The target is a bacterial KTSC domain-containing protein.

Target sequence: MEQIINGLKYDTERAALVATDRWWDGQNFERNGRNTYLYRTKAGRFFVHRTSLRQGERDHIEPVSPDDARQYYEDLPEHEMTYAEAFGDEAPEA

Starting antibody Fv: VH: EVQLVESGGGVVQPGGSLRLSCVASGFTFSKTDMNWVRQAPGKGLEWVAFVMYKGGNKYYAESVRGRFTISRDDSKNTVFLQMDSLRPEDTAIYYCAKFPERDPGTRTQRYFDHWGQGTLVTVSS VL: QSALTQPASVSGSPGQSITISCTGTSSDIEKYGHWSWYRQHPGEAPKAIIFDVSKRPSGISNRFSGSKFGNTASLTISGLQAEDEADYYCAAQAAGTALLFGGGTKVTVL

Folding the sequences together gives this model.
């Protein structure tokens, strides 16, 4: 999926997948046919791709701040990168 | 040492029910995704059900959806498989198997790093 | 449904190398497919021998190696020994399952 948002091109085929809640049960009953994908662009920008199998709902792309992207990483159950790979540093100790 | 010990297998007629249990030790159960995998006599391996750590999402193979229910009790380090409306093709050894423990900020791993010895379920008329 | 194809059997002599192939269809296998391999001796539970295509769990001999090219994963057993006689299953992340297994390959040591 590709969209231009605020003058920037976001493309799920060119960006790197960071984290997701996708589970390929065929119908995604736990999330009513919806999935969330966190991507990072080659330029280091983050966006979310939301997909839906429900009639009348459309897939869309939403750019997110680095802080919101960290929250998505913490909330999404499947990680394709380490935290350090995604954000440049390990999470600080509390 | 990691241990997974299944119980609750037996012989049942078609349409009957069984409840399997798997008691876990030697790892942090509450950080661990748990699975059931079955093997029919003389056949290969088939994934059956998954329950995410901390009582999260549950997923089922199409062949068992609507008939089987996976659940977990983290206070007892136990995962369950409730099997209803059993059919002859459900006859198999049922293994409890785990994915690696989840760690904050690490890449998610999906392979069965430990298995129980299995419990036999026989569905025959 | 199994979408992973393995040969039914492979044989070799002690000390030789053998390779087991595992081929998935492009429609069923995740783009970044995380492949694993399991060995099962008769009457025993399966044991992981390879994960993430080519990594070995602790305690697994370096005689076992894994690789991938396209939609085909390969397990190579070098220095074949009698204890390697077993059934071997590949697995990959796929739609509709936590892991999709191949049909299994019986390895015979001649």
């Amino acid at each position: 999926m590709e969209q231009i948002i605020n003058g920037l091109k976001y493309d799920t085929e060119r960006a790197a997948l960071v984290a997701t809640d996708r589970w390929w049960d065929g119908q995604n009953f736990e999330r009513n046919g919806r999935n969330t994908y966190l991507y990072r662009t080659k330029a280091g920008r983050f966006f979310v791709h939301r997909t839906s199998l429900r009639q009348g709902e459309r897939d869309h792309i939403e750019p997110v701040s680095p802080d919101d992207a960290r929250q998505y990483y913490e909330d999404l159950p499947e990680h394709e990168m380490t935290y350090a790979e995604a954000f440049g540093d390990e999470a600080p100790e509390a | 040492e990691v241990q997974l010990v299944e119980s609750g297998g037996g012989v049942v007629q078609p349409g009957g029910s069984l409840r399997l249990s798997c008691v876990a030790s030697g790892f942090t159960f509450s950080k661990t995704d748990m699975n059931w995998v079955r093997q029919a006599p003389g056949k290969g391996l088939e994934w059956v059900a998954f329950v995410m750590y901390k009582g999260g999402n549950k997923y089922y193979a199409e062949s068992v959806r609507g008939r089987f229910t996976i659940s977990r009790d983290d206070s007892k380090n136990t995962v369950f498989l409730q099997m209803d409306s059993l059919r002859p093709e459900d006859t198999a050894i049922y293994y409890c198997a785990k994915f690696p423990e989840r760690d904050p900020g690490t890449r998610t791993q999906r392979y069965f790093d430990h298995w129980g010895q299995g419990t036999l379920v026989t569905v025959s008329s | 449904q199994s979408a992973l194809t393995q040969p039914a059997s492979v044989s070799g002599s002690p000390g030789q190398s053998i390779t087991i192939s595992c081929t998935g269809t492009s429609s069923d296998i995740e783009k970044y497919g995380h492949w694993s391999w399991y060995r099962q001796h008769p009457g025993e539970a399966p044991k992981a021998i390879i994960f993430d295509v080519s990594k070995r769990p602790s305690g697994i001999s370096n005689r076992f190696s894994g690789s991938k090219f396209g939609n085909t994963a390969s397990l190579t057993i070098s220095g074949l020994q009698a204890e390697d006689e077993a059934d071997y299953y590949c697995a990959a992340q796929a739609a509709g399952t936590a892991l999709l297994f191949g049909g299994g390959t019986k390895v015979t040591v001649l």

All structures and shifts in binding described here come from computation, not from experiment.

The first trial is L:G96W, at a glycine with no steady target contact (H: and L: mark the antibody's heavy and light chains, target residues have no prefix, and each chain is numbered sequentially). The variant ranks lower than the starting design, which remains the parent sequence, the best so far on which each trial builds. L:Trp96 rests against Arg22, but that contact may not repay the cost of putting a bulky ring at a flexible point in CDR-L3.

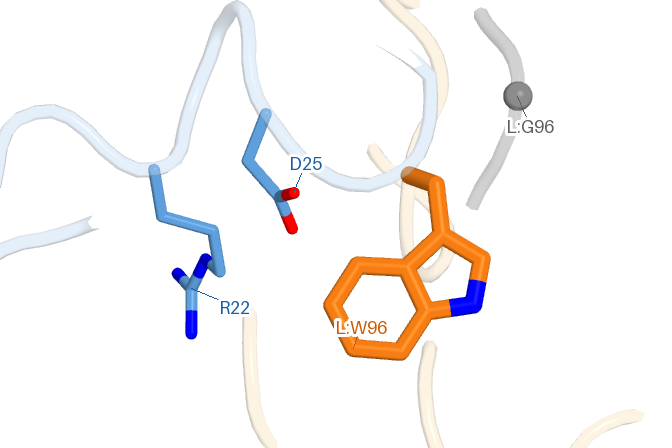
L:G96W near Arg22 and Asp25, with the old binder laid onto the new pose (old side chain gray, new orange, target residues blue). Dashes in these pictures mark polar contacts in a single prediction; only those that persist from model to model count as bonds in the text.

Next, L:H34N replaces a CDR-L1 histidine that hydrogen-bonds to Glu80. The change is predicted to weaken binding. The asparagine finds no steady partner, the pose shifts, and CDR-H3 loses packing against Glu78 and Trp23. The shorter side chain probably cannot reach the glutamate.

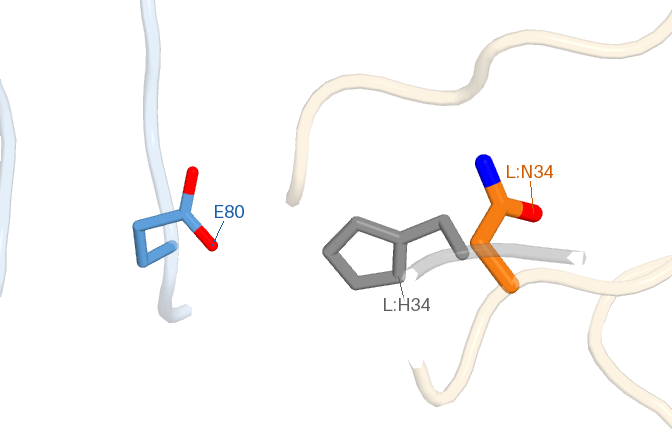
L:H34N beside Glu80.

H:T108W/H:R110K alters CDR-H3, where H:Thr108 lies against Glu78 and hydrogen-bonds to the His79 backbone through both its backbone and side chain. H:Arg110 touches Trp23 and forms a salt bridge with Glu78. The pair scores far below the parent sequence. No reliable pose emerges; losing the threonine's hydroxyl and snug fit is a plausible cause, though the changes are not separated.

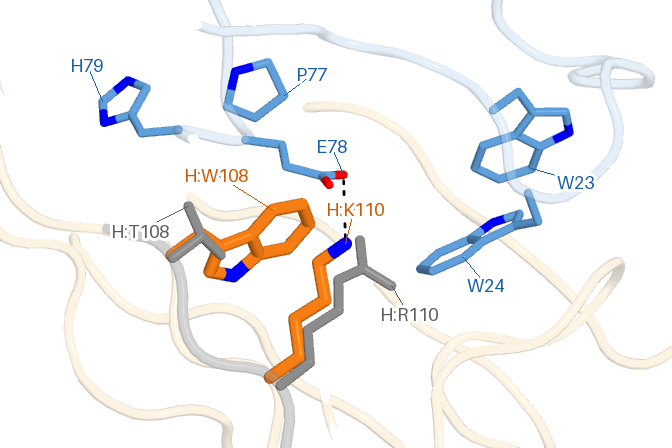
H:T108W/H:R110K among Trp23, Trp24, Pro77, Glu78 and His79.

In H:Y59R/H:R107L, the outgoing tyrosine contacts Trp23 and Asp25, while the outgoing arginine holds Glu80 by packing, a salt bridge and a hydrogen bond to its backbone. The modelled interface deteriorates sharply, and the antibody cannot be placed with confidence. A leucine side chain offers Glu80 neither charge nor hydrogen bonding, which may be part of the reason.

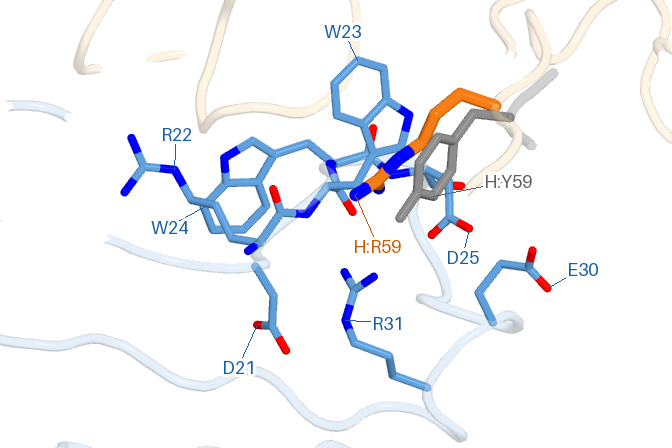
H:Y59R laid onto the earlier pose, near Trp23, Asp25, Glu30 and Arg31.

L:A95L enlarges a CDR-L3 alanine that has no lasting contact with the target. This design ranks higher and becomes the parent sequence. L:Leu95 nestles against Arg22 and Trp23, while L:Asp28 gains a salt bridge to Arg22 and L:Tyr32 meets Glu80. Leucine seems to reach nonpolar surface, the arginine's stalk and the tryptophan's ring, that alanine leaves uncovered.

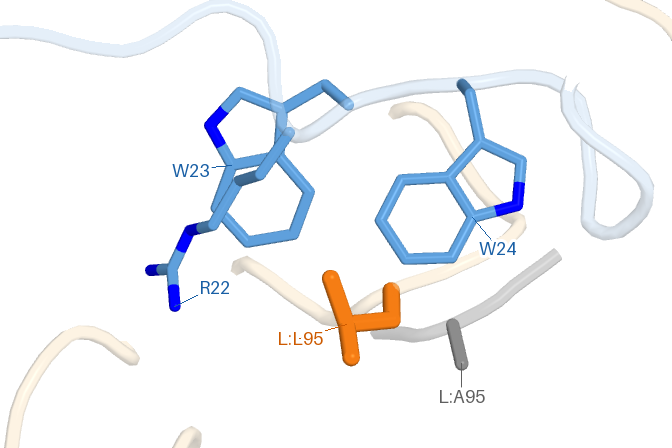
L:A95L with Arg22, Trp23 and Trp24.

H:R110K/L:L95P exchanges that leucine, along with the arginine that spans Trp23 and Glu78. The result scores about level with the parent sequence, which is kept. Lysine preserves the Glu78 salt bridge without the Trp23 packing, and proline only grazes Trp24 to Gly26. L:Asp28 loses Arg22, but H:Arg107 gains polar contacts with Glu80, perhaps in compensation. Lysine's tolerance here points to H:T108W as the likelier problem in the earlier pair.

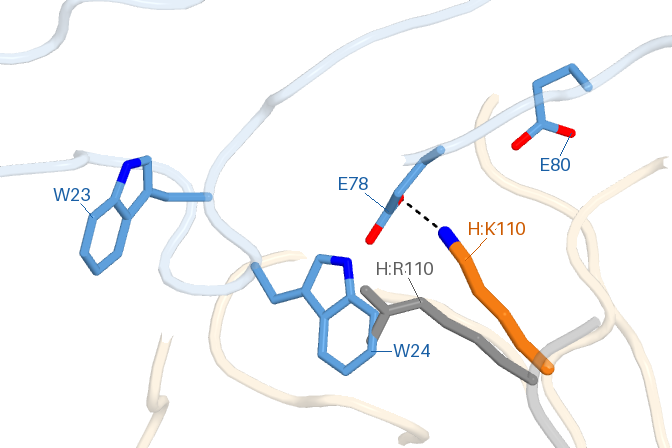
H:R110K near Trp23, Trp24, Glu78 and Glu80.

L:K31N removes a CDR-L1 lysine that pairs with Glu13. Binding is predicted to weaken greatly. The asparagine merely brushes Trp23, L:Asp28 parts from Arg22, and L:Tyr32 comes away from Leu17 and Glu80. The lysine's long, charged side chain may therefore anchor the whole loop.

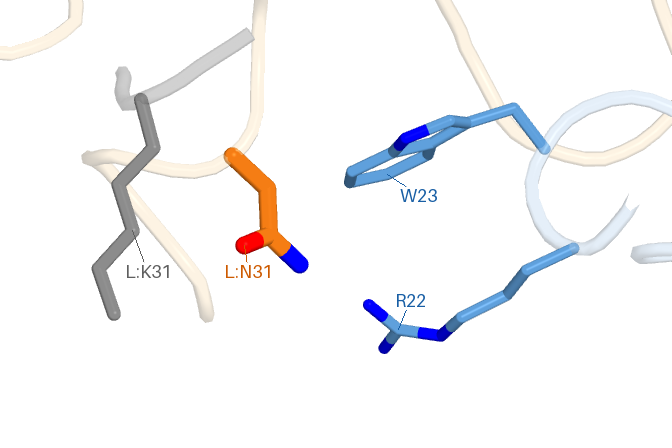
L:K31N near Arg22 and Trp23, with the old binder laid onto the new pose.

H:M52F/H:Y59R changes CDR-H2, where the methionine lies on Pro77 and the tyrosine now touches Trp24 and Asp25. The variant ranks lower. Phenylalanine keeps the Pro77 contact, and arginine meets Trp23 and forms a salt bridge with Glu30, but it also sits close to Arg31. Repulsion between these like charges could offset the new bridge.

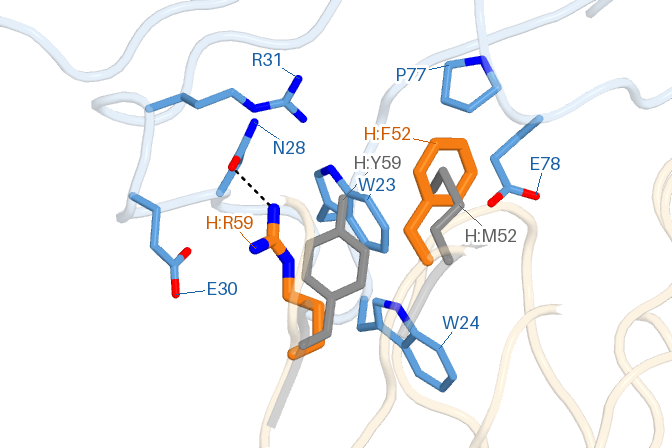
H:M52F/H:Y59R with Trp23, Glu30, Arg31 and Pro77.

Neither residue replaced in H:N57Q/H:F99Y touches the target steadily. The modelled interface improves, and both changes enter the parent sequence. H:Gln57 hydrogen-bonds to Arg31, plausibly thanks to its extra methylene, while H:Tyr99 still has no steady partner. The pose also shifts, with H:Arg107 gaining polar contacts to Glu80 and L:Lys31 reaching the Glu13 backbone, so an indirect contribution from the tyrosine remains possible.

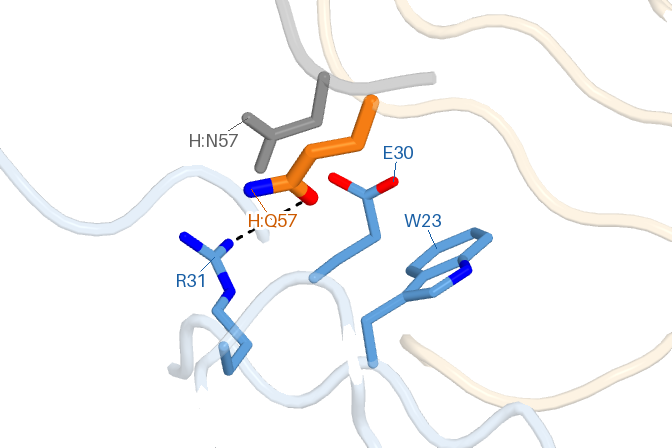
H:N57Q beside Trp23, Glu30 and Arg31.

L:Y32H/L:T97S replaces a tyrosine that lies against Leu17 and Glu80 and hydrogen-bonds to the Leu17 backbone, plus a threonine that skims Arg22 and Trp24. It scores below the parent sequence. Both new residues make only glancing contact. Since the threonine had little to lose, histidine's shorter reach is the likelier cause.

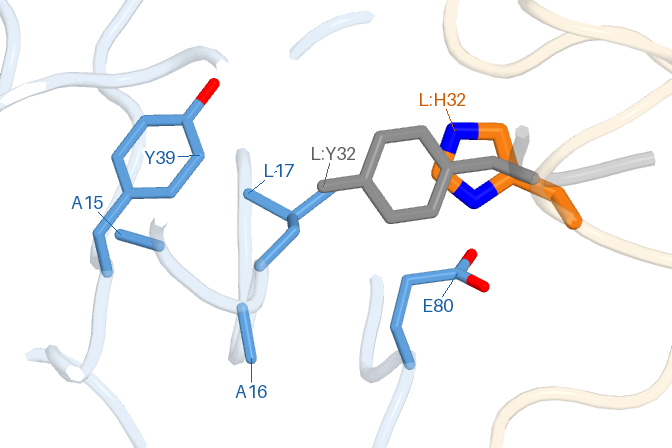
L:Y32H near Ala15, Ala16, Leu17, Tyr39 and Glu80.

H:Y59V/L:H34M revisits the tyrosine over Trp23 and Asp25 and the histidine bonded to Glu80. This variant ranks far lower. Valine retains only Trp23, methionine has no stable contact, and hydrogen bonds to the backbones of Glu13, Leu17 and Asp25 disappear elsewhere. As with asparagine at L:34, losing the histidine's bond may matter, here compounded by losing the tyrosine's broad ring.

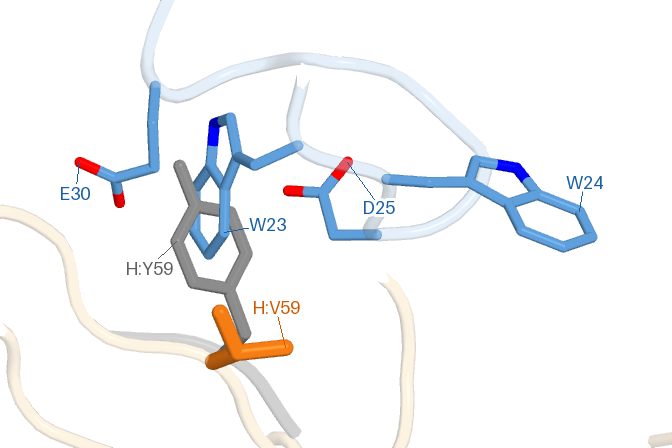
H:Y59V with Trp23, Trp24, Asp25 and Glu30.

L:D28G/L:L95F replaces the aspartate paired with Arg22 and the leucine, which in the current pose lies along Glu78, His79 and Glu80. The pair is predicted to weaken binding. Glycine gives up the salt bridge, phenylalanine hardly reaches Arg22, and neighbouring L:Gly96 loses its backbone bond to Trp24. Either the missing charge or a ring too bulky for the loop could be responsible.

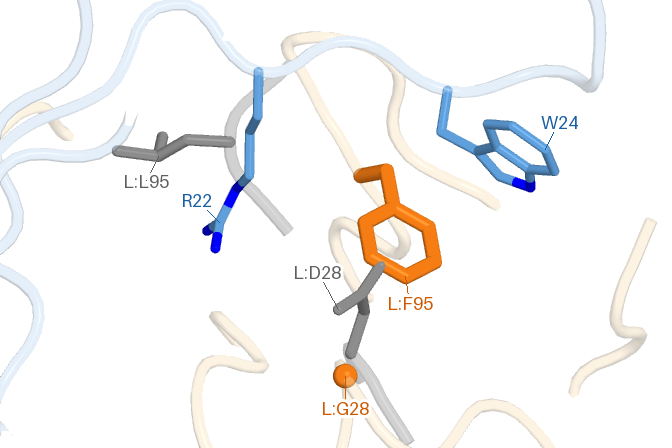
L:D28G/L:L95F near Arg22 and Trp24, with the old binder laid onto the new pose.

In L:G96K/L:A98L, the glycine is the one bonded to the Trp24 backbone, and the alanine lightly touches the same residue. The modelled interface deteriorates. Lysine leans on Arg22 and leucine on Trp24, but the backbone bond is gone, as is the bridge from L:Asp28 to Arg22. Together with L:G96W, this suggests that the loop favors glycine's small size or backbone freedom.

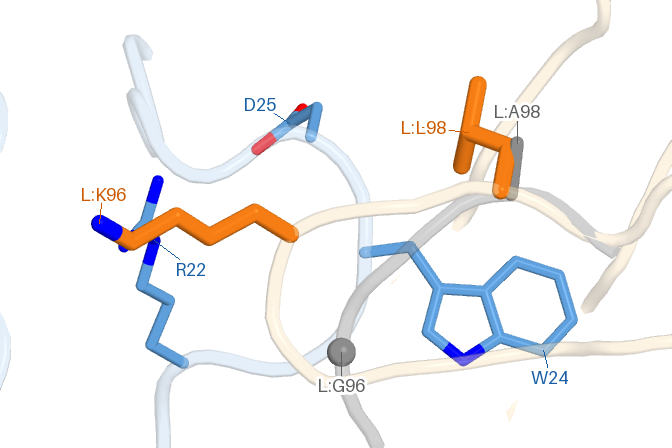
L:G96K/L:A98L near Arg22, Trp24 and Asp25, with the old binder laid onto the new pose.

H:F50W/L:H34Y enlarges the phenylalanine against Trp23 and the histidine at Glu80. The design scores far below the parent sequence. There is no trustworthy pose to explain why, although larger rings might crowd these sites.

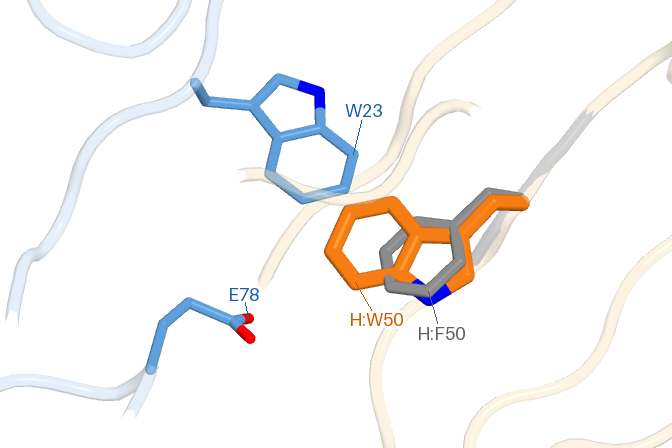
H:F50W laid onto the earlier pose, beside Trp23 and Glu78.

H:R102K/L:A98P replaces an arginine that bridges to Glu78 and hydrogen-bonds to the Pro77 backbone, together with the alanine near Trp24. It ranks higher, and both changes are carried forward. H:Lys102 lies against His79 and hydrogen-bonds to it, while L:Pro98 settles onto Trp23 and Asp25. Elsewhere, H:Trp47 joins the packing around Trp23 and H:Lys54 reaches the Glu74 backbone, though H:Arg107 loses its salt bridge. Proline may stiffen CDR-L3 in a useful shape, but its share cannot be separated from the lysine's.

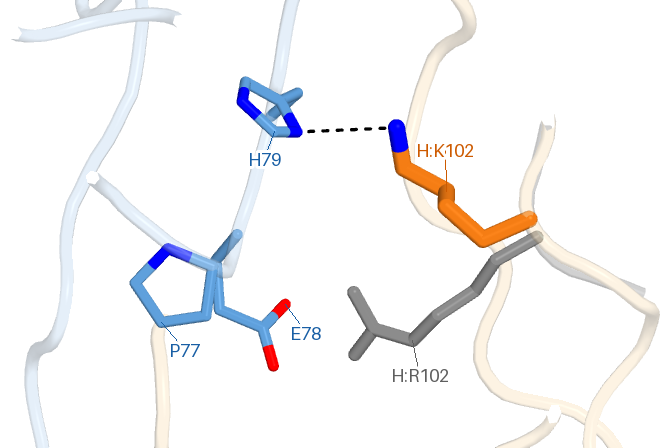
H:R102K with Pro77, Glu78 and His79.

H:G105L/L:L95N changes a glycine whose backbone bonds to Tyr73 and Tyr83, and the leucine, which now contacts Leu17 and Arg22 and bonds to the latter through its backbone. Predicted binding weakens markedly. H:Leu105 keeps the Tyr83 bond and touches Tyr83 and Ala91, but loses the Tyr73 bond; L:Asn95 scarcely meets Arg22 and Trp24. The added heavy-chain packing apparently cannot make up for what the two loops surrender.

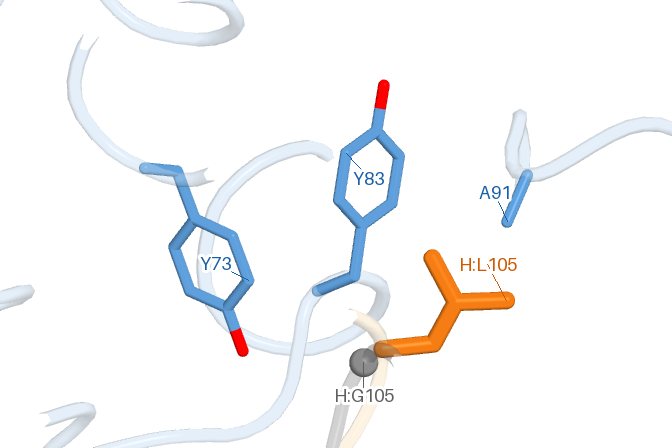
H:G105L among Tyr73, Tyr83 and Ala91.

H:T106L/H:T108Y replaces a threonine loosely touching Tyr73, His79, Met81 and Thr82, and the threonine that fits against Glu78 and His79 and bonds to the latter's backbone. The variant ranks far lower, with no dependable pose. Both trials placing an aromatic residue at H:108 end this way, suggesting a need for a small hydroxyl-bearing side chain, although neither tests that position alone.

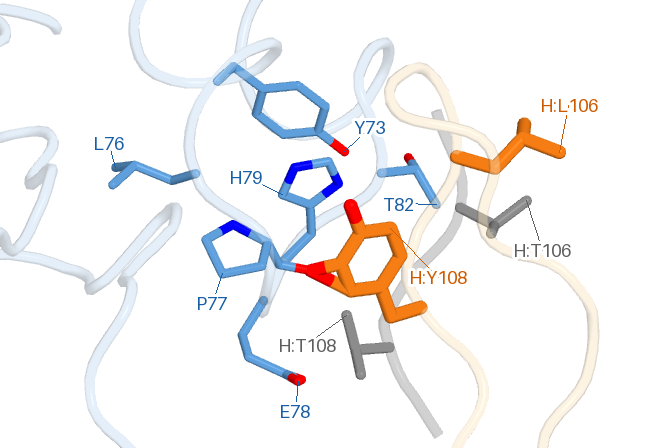
H:T106L/H:T108Y near Tyr73, Pro77, Glu78, His79 and Thr82.

The best design overall carries H:N57Q/H:F99Y/H:R102K/L:A95L/L:A98P. It ranks far higher than the start, and its interface is predicted with confidence.

Final sequence: VH: EVQLVESGGGVVQPGGSLRLSCVASGFTFSKTDMNWVRQAPGKGLEWVAFVMYKGGQKYYAESVRGRFTISRDDSKNTVFLQMDSLRPEDTAIYYCAKYPEKDPGTRTQRYFDHWGQGTLVTVSS VL: QSALTQPASVSGSPGQSITISCTGTSSDIEKYGHWSWYRQHPGEAPKAIIFDVSKRPSGISNRFSGSKFGNTASLTISGLQAEDEADYYCAAQALGTPLLFGGGTKVTVL

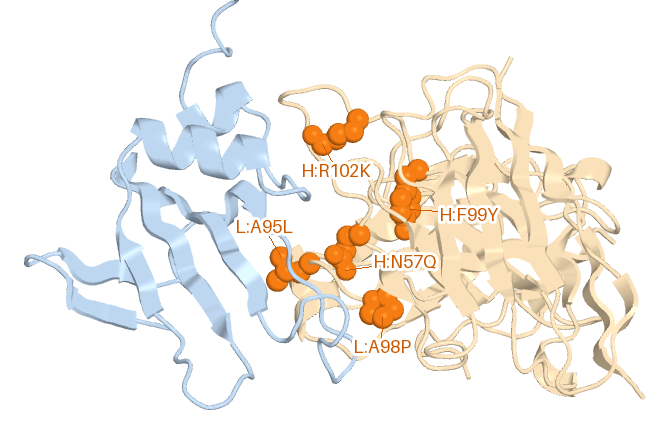
The final complex, with the target pale blue, the antibody pale orange and side chains that differ from the start as orange spheres.

The predictions favor a binder that holds two stretches of this target. Along Glu78 to Tyr83, they favor a close backbone fit through H:Gly105 and H:Thr108, flanked by long basic side chains: H:Lys102 at His79, H:Arg107 at Glu80, and arginine or possibly lysine at H:110 for Glu78. Along Arg22 to Asp25, they favor nonpolar packing, with H:Trp47, H:Phe50, H:Tyr59 and L:Pro98 around Trp23 and L:Leu95 on Arg22. L:Asp28 supplies the opposite charge for Arg22, L:Gly96 pairs with the Trp24 backbone, and the neutral, polar H:Gln57 suits the mixed charges of nearby Glu30 and Arg31.

They also favor keeping L:Lys31 and L:His34, since replacing either alone ranks lower, even though neither is among the final model's steady contacts. They disfavor large side chains at L:96 and, on the evidence of paired changes, aromatic rings at H:108 and loss of the tyrosines at H:59 and L:32. Added bulk looks most promising where it reaches uncovered surface and leaves the backbone hydrogen bonds intact.